Nanobody variants against a DUF1805 domain-containing protein

The target was a DUF1805 domain-containing protein from Paenibacillus.

Target sequence: MMQMVPYILDNGKTVIGVEVKLPKTTLLVWMTDKGYIMCGALDVELLNRDLAERGILAGRAVGVRTLEQLMEAPLESVTTHAEQIGIHVGMSGKDALLLLS

Starting nanobody, numbered sequentially along the chain: EVQLVESGGGLVQPGGSLRLSCAASGSTDDINAMAWYRQAPGKGRELVAGIYKGLGTNYADSVKGRFTISRDNAKNTLYLQMNSLRPEDTAVYYCAFIKIDEVTVKLIRYWGQGTLVTVSS

Predicted structure:
Amino acid sequence: MMQMVPYILDNGKTVIGVEVKLPKTTLLVWMTDKGYIMCGALDVELLNRDLAERGILAGRAVGVRTLEQLMEAPLESVTTHAEQIGIHVGMSGKDALLLLS
Amino acid sequence: EVQLVESGGGLVQPGGSLRLSCAASGSTDDINAMAWYRQAPGKGRELVAGIYKGLGTNYADSVKGRFTISRDNAKNTLYLQMNSLRPEDTAVYYCAFIKIDEVTVKLIRYWGQGTLVTVSS
Repeated sequence: MMQMVPYILDNGKTVIGVEVKLPKTTLLVWMTDKGYIMCGALDVELLNRDLAERGILAGRAVGVRTLEQLMEAPLESVTTHAEQIGIHVGMSGKDALLLLS
Repeated sequence: EVQLVESGGGLVQPGGSLRLSCAASGSTDDINAMAWYRQAPGKGRELVAGIYKGLGTNYADSVKGRFTISRDNAKNTLYLQMNSLRPEDTAVYYCAFIKIDEVTVKLIRYWGQGTLVTVSS
């Protein structure tokens, strides 16, 4: 089962949440036109190593099972390009989305 | 295809209350979120409160605890209960309905014309 939901950040901009319920796992993403935050399935090292030329702005939070949890959870890992715009490990998903919006 | 009409604005003293309504006409079956925005003179439009299908509600810090967003699905009406009003709440309030086009993954927004709220002694 898949759902898309909008959410309006404190700066008035809207982000899109995606939830995909797979067997034994739930994939979660919050995205903007510039980048995204995702649950623990995101391979941040691959993005930095093999896809660095794409300039991907992304972060990962672990231990999240809902879009609401992903919004509030601290990021465990972020891409190098995300760091360049001020997104850092420990930042909440909401604060990262503000920088990505 | 969706038309929104706000009502319930007016002049009120500080500490007073107002209830804003946003009546929708047309099909709202595919609307994913509804929100109130406001715009004070000389300022940009800001979020006041949002309500999201399957995700609950949020509020701007400046109104948290004083304002309540709610929806009556049977009447296709969005509400904003505003309590403990302050002069800083003076603004034109806009209703917005938002859907995601699932083919293009783009946001489609419908706006009302606005209703004026003035909080003054």

All structures and binding outcomes described here were predicted by computation, and none was measured in an assay.

1. A35L/Y52F scored far below the starting nanobody, the initial parent. Binder Y52, in CDR2, had packed against target Y7 and I8 and hydrogen-bonded to the I8 backbone, while A35, in CDR1, only grazed that isoleucine. The variant could not be placed reliably on the target. Losing the tyrosine hydroxyl or crowding position 35 might each have been responsible.

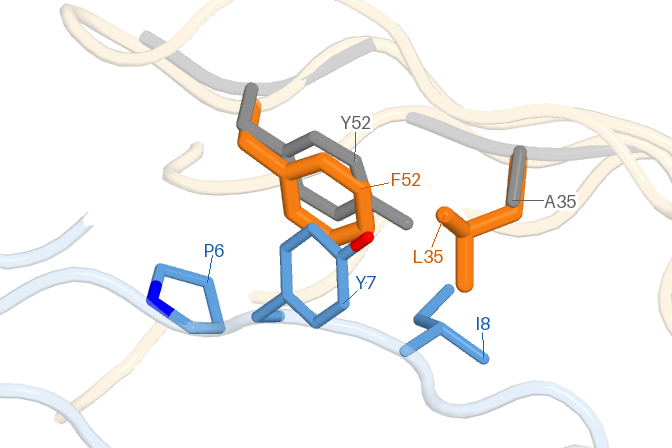
Y52F and A35L overlaid on the parent's pose near target P6, Y7 and I8, with old side chains gray, new ones orange and target residues blue. Dashes in these pictures mark polar contacts in a single prediction; some don't hold up in repeat predictions, and the text doesn't count them.

2. With L55V/L107G, predicted binding was essentially unchanged, and the parent stayed. In CDR2, V55 kept the leucine's contacts with target V5 and W30 and added Y7 and E68. In CDR3, glycine gave up most of the packing on target T14 and I16. New contacts nearby, including a salt bridge from binder K106 to target D33, may have compensated.

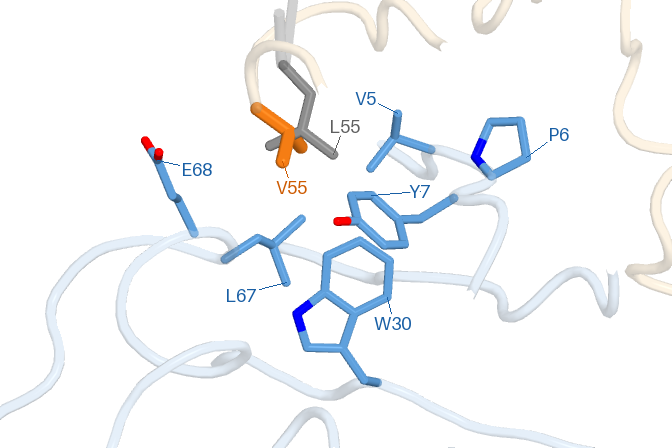
L55V with target V5, Y7, W30 and E68.

3. A35I/R109K was predicted to destabilize the complex greatly. I35 packed on target I8, but lysine, shorter and with fewer hydrogen-bond donors, lost the bond that CDR3 residue R109 had made to target T14. Binder I98 also left target I8, and binder I100 left target I16, suggesting that the new contact came at its neighbors' expense.

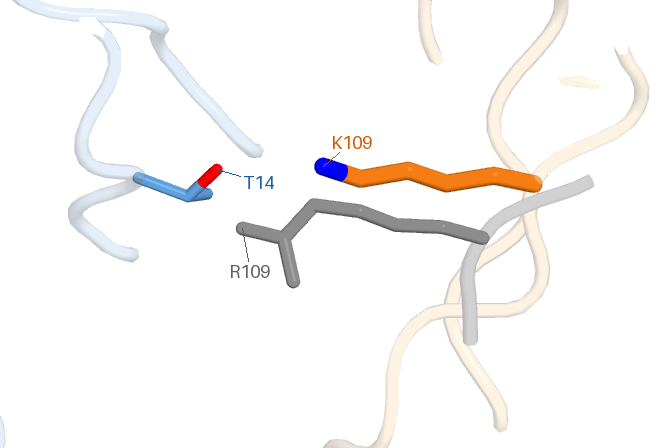
R109K beside target T14.

4. Predicted binding fell sharply with N58V/I100K, and no dependable pose emerged. In CDR2, N58 had hydrogen-bonded to target Y7 and the I8 backbone, which a valine side chain cannot do. In CDR3, I100 had rested against target M4, V5, P6 and I16, a nonpolar patch likely to be a poor setting for a charge.

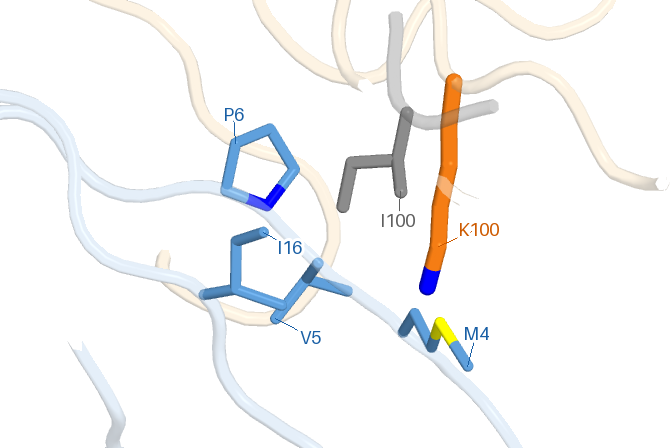
I100K overlaid on the parent's pose among target M4, V5, P6 and I16.

5. I98F/L107H scored level with the parent and was not kept. F98, in CDR3, covered target P6 and I8 as isoleucine had, while H107 retained target T14 but lost I16. Binder N32 and E102 gained contacts with target M4. Position 98 evidently had room for a ring, though the pair brought no net benefit.

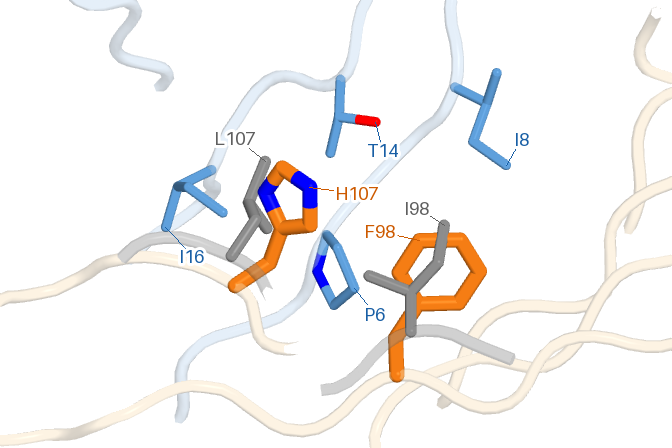
I98F and L107H with target P6, I8, T14 and I16.

6. Y52L/N58I scored far below the parent and had no reliable placement. Both original residues had packed on target Y7 and hydrogen-bonded to the I8 backbone. An exposed strand backbone needs polar partners when it is buried, so two purely hydrocarbon replacements may have left it unsatisfied.

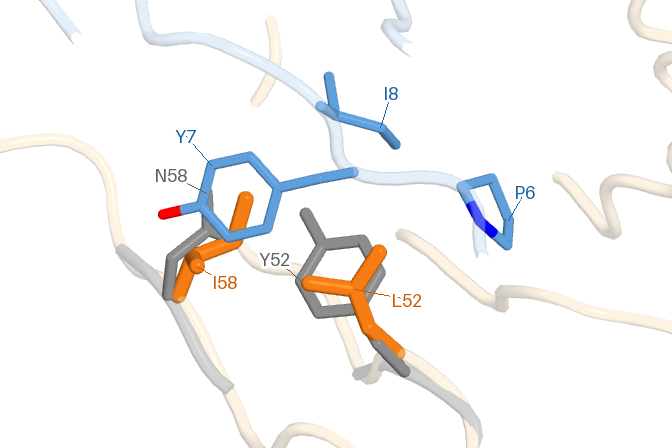
Y52L and N58I overlaid on the parent's pose near target P6, Y7 and I8.

7. For Y52L/R109M, predicted binding was again greatly reduced, with the pose uncertain. N58 was intact this time, but leucine replaced the polar ring beside target Y7 and I8, and methionine could not reproduce arginine's hydrogen bond to target T14. The recurrence of Y52L made it a suspect without clearing R109M.

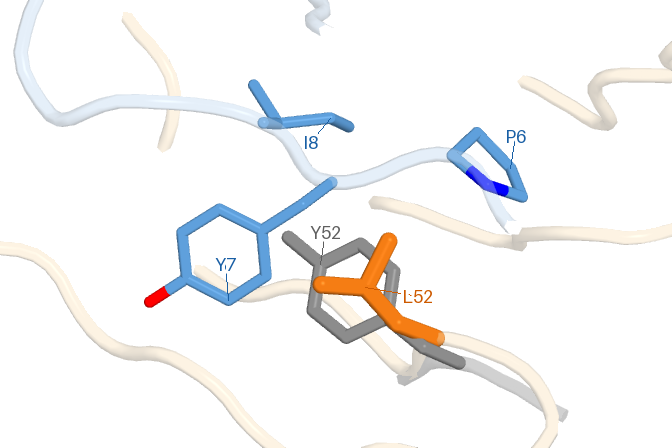
Y52L overlaid on the parent's pose near target P6, Y7 and I8.

8. L55M/I100V scored above the parent and took its place. The longer, flexible M55 left target V5, kept W30 and reached Y7, L67, E68 and M71, extending onto a helix. V100 held all of isoleucine's partners with a smaller side chain. The wider packing may have outweighed the lost hydrogen bonds from binder Y37 and Y52 to the target backbone, although neither replacement was tried alone.

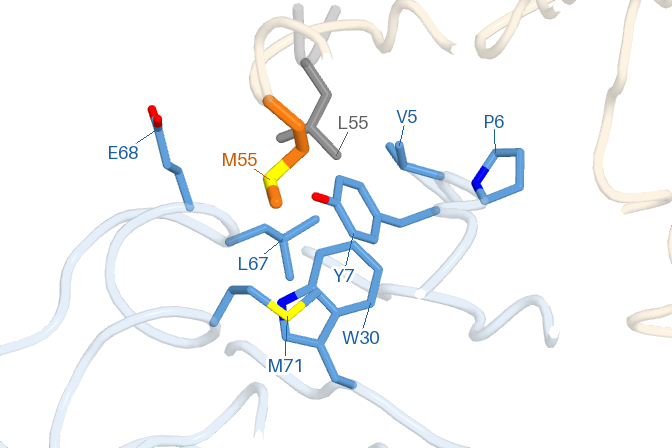
L55M with target V5, Y7, W30, L67, E68 and M71.

9. A large loss of predicted binding followed A33Q/I98M. Q33, in CDR1, still touched target P6, but M98 lost that proline and kept only target I8. Binder L107 moved from target I16 toward P6, and binder R109 lost its bond to target T14. A larger polar residue at 33, or methionine's different shape at 98, may have unsettled CDR3.

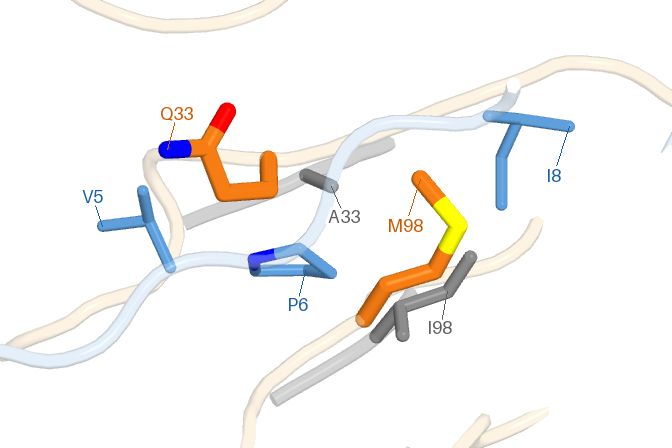
I98M and A33Q with target V5, P6 and I8.

10. M34Q/L107V was predicted to stabilize the complex and became the parent. Neither methionine nor glutamine at CDR1 position 34 made sustained contact with the target, and V107 packed on target T14 and I16 just as leucine had. The visible gain lay at binder E102, which now packed on target M4 and hydrogen-bonded to its backbone. Either replacement could have helped indirectly by reseating CDR3.

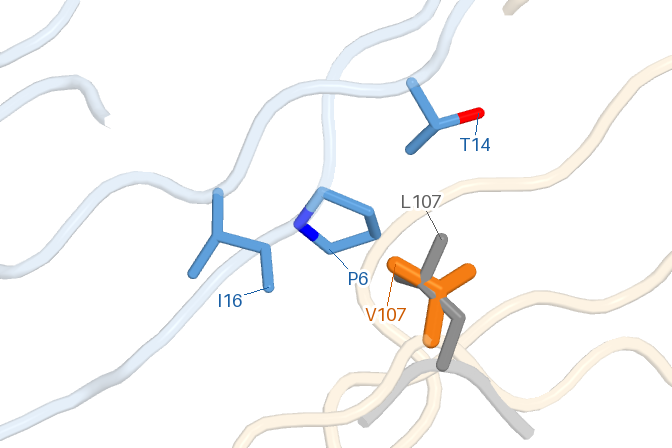
L107V with target P6, T14 and I16.

11. Y52H/M55L left predicted binding about the same, so it was not carried forward. H52 packed on target Y7 and I8 and hydrogen-bonded to the I8 backbone, showing that a smaller polar ring could serve. L55 kept target Y7, W30 and E68 but lost M71. Binder Y37, in the framework, regained its bond to the target G12 backbone, while binder N58 lost its bond to target Y7.

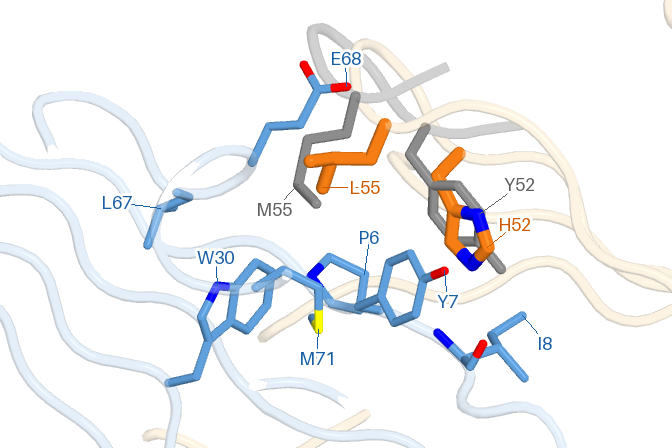
M55L and Y52H with target Y7, I8, W30, E68 and M71.

12. The variant A33V/N58D scored far below the parent. V33 stayed on target P6, but D58 lost asparagine's hydrogen bonds to target Y7 and the I8 backbone, and binder Y37 and Y52 stopped packing on that isoleucine. Aspartate resembles asparagine in shape, yet it lacks the amide donor and might be repelled by target D10. The added bulk at 33 could also have contributed.

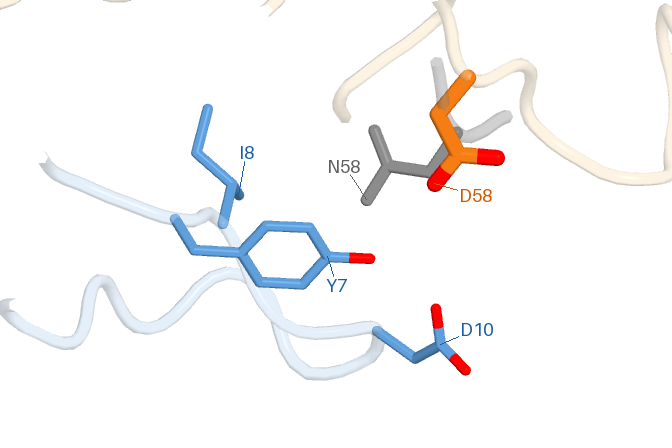
N58D with target Y7, I8 and D10.

13. G54A/I98T made no appreciable difference to predicted binding, and the parent stood. A54, in CDR2, only brushed target E68, as glycine had. The smaller, more polar T98 lost target I8 but kept P6. Set beside I98F and I98M, this hinted that the proline was the more important partner for position 98.

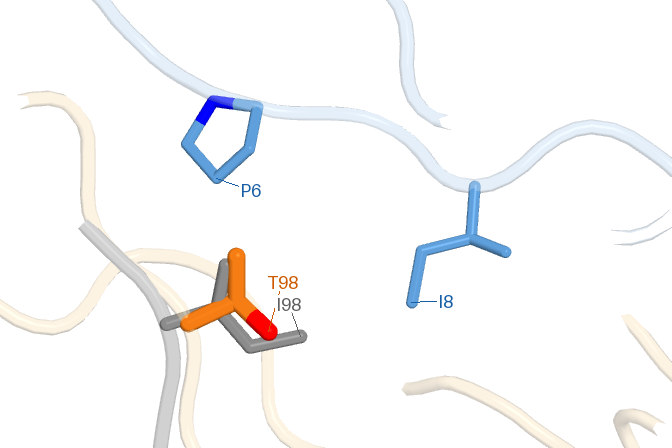
I98T with target P6 and I8.

14. With N32Q/Y52H, predicted binding was improved, and this variant became the parent. Q32, in CDR1, traded packing on target V5 for a hydrogen bond to the M4 backbone while keeping P6. H52 preserved tyrosine's contacts, binder Y37 bonded to the target G12 backbone, and framework L47 gained target D10. Since Y52H had been neutral alongside M55L, glutamine's longer reach was a plausible contributor, though the comparison did not isolate it.

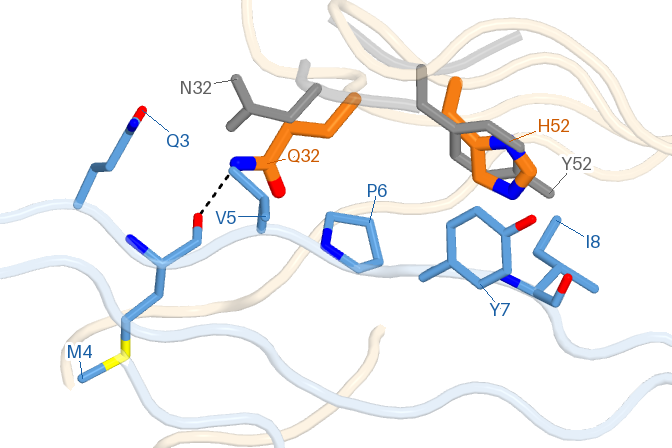
Y52H and N32Q with target M4, V5, P6, Y7 and I8.

15. N58Y/V100I was predicted to destabilize the complex. In this parent, N58 hydrogen-bonded to target D10 and the I8 backbone, whereas Y58 merely packed on that aspartate, and binder L47 lost contact with it. I100 touched the same target residues as valine, so the lost hydrogen bonds were the likelier cause.

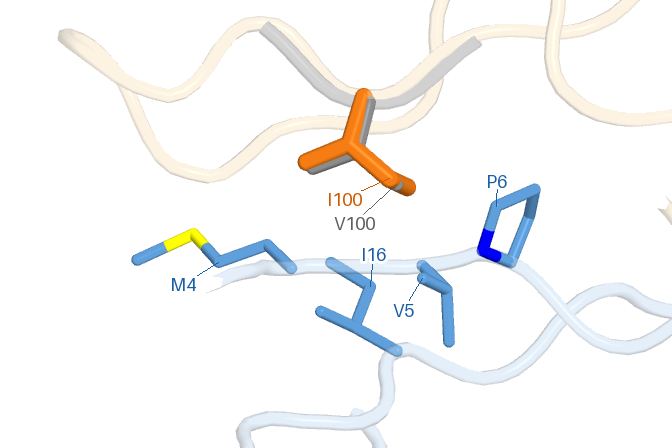
V100I among target M4, V5, P6 and I16.

16. E102S/V103F, both in CDR3, scored about the same as the parent and was set aside. Serine lost glutamate's packing and backbone hydrogen bond at target M4, barely reaching it. Position 103 had no lasting target contact as either valine or phenylalanine, so the larger ring found nothing to cover.

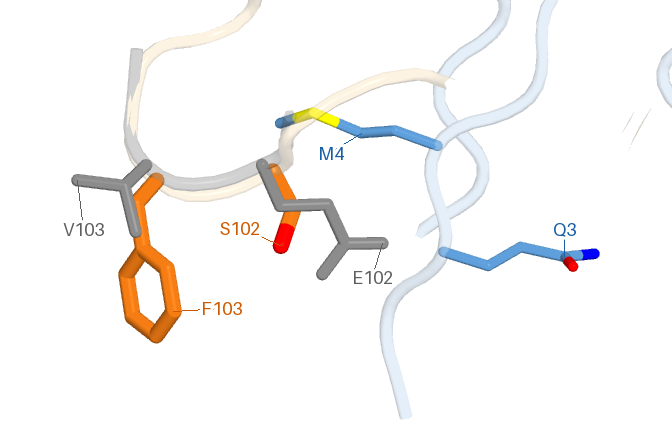
E102S and V103F near target Q3 and M4.

17. Predicted binding was likewise unchanged by E102S/I108L, which was not kept. S102 again nearly lost touch with target M4, and CDR3 position 108 made no persistent contact before or after. Together with the previous variant, this suggested that E102 was dispensable here, perhaps because binder Q32 also bonded to the target M4 backbone.

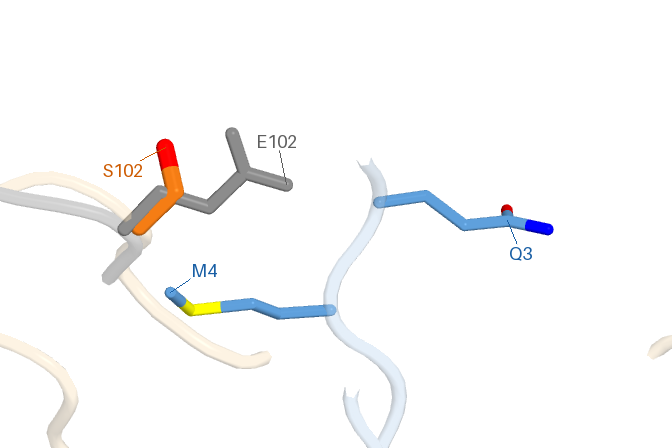
E102S near target Q3 and M4.

18. A35F/N58L greatly reduced predicted binding and gave no trustworthy pose. Phenylalanine added a large ring where alanine had only skimmed target I8, and leucine removed the amide that bonded to target D10 and the I8 backbone. Crowding and lost hydrogen bonds both fitted the earlier results at these positions.

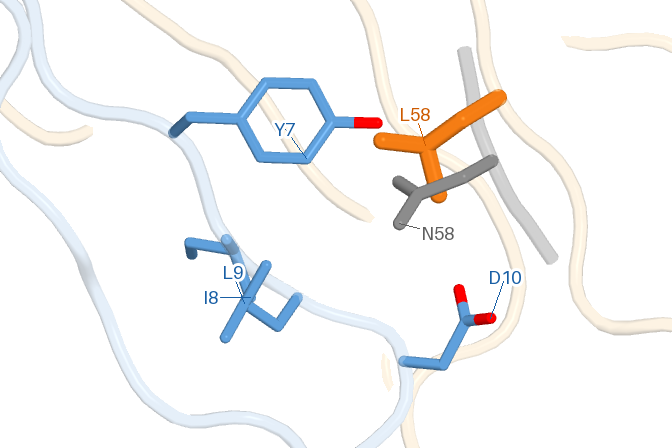
N58L overlaid on the parent's pose near target Y7, I8, L9 and D10.

The best design was variant 14, carrying N32Q/M34Q/Y52H/L55M/I100V/L107V. It scored far above the starting nanobody, and its interface was predicted with confidence.

Final sequence: EVQLVESGGGLVQPGGSLRLSCAASGSTDDIQAQAWYRQAPGKGRELVAGIHKGMGTNYADSVKGRFTISRDNAKNTLYLQMNSLRPEDTAVYYCAFIKVDEVTVKVIRYWGQGTLVTVSS

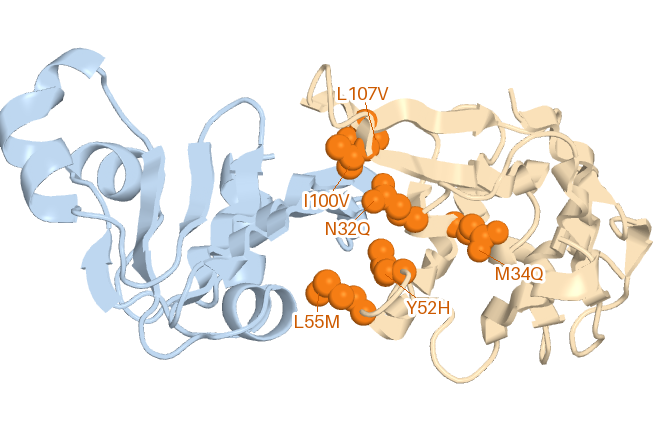
The final complex, with the target pale blue, the binder pale orange and side chains that differ from the start as orange spheres.

The predictions favored a binder that covered the nonpolar side chains of the target strand from M4 to I8 while hydrogen-bonding to its backbone. On the polar side, they favored glutamine at binder 32 for target M4, a hydrogen-bonding ring such as histidine or tyrosine at 52 for target I8, and asparagine at 58 for target I8 and D10. Framework Y37 and L47 extended the interface to target G12.

For packing, they favored methionine at binder 55 against target Y7, W30 and E68, valine at 100 against target M4, V5, P6 and I16, and valine at 107 against target T14 and I16. Binder 98 accepted isoleucine, phenylalanine or threonine, each touching target P6, and positions 54, 102, 103 and 108 tolerated the replacements tried.

The predictions argued against enlarging binder A33 or A35, placing phenylalanine or leucine at 52, replacing N58 or R109, or introducing lysine at 100. Every replacement was tried in a pair, so these preferences were inferences, best supported where a pattern recurred, as at binder positions 35, 52 and 58.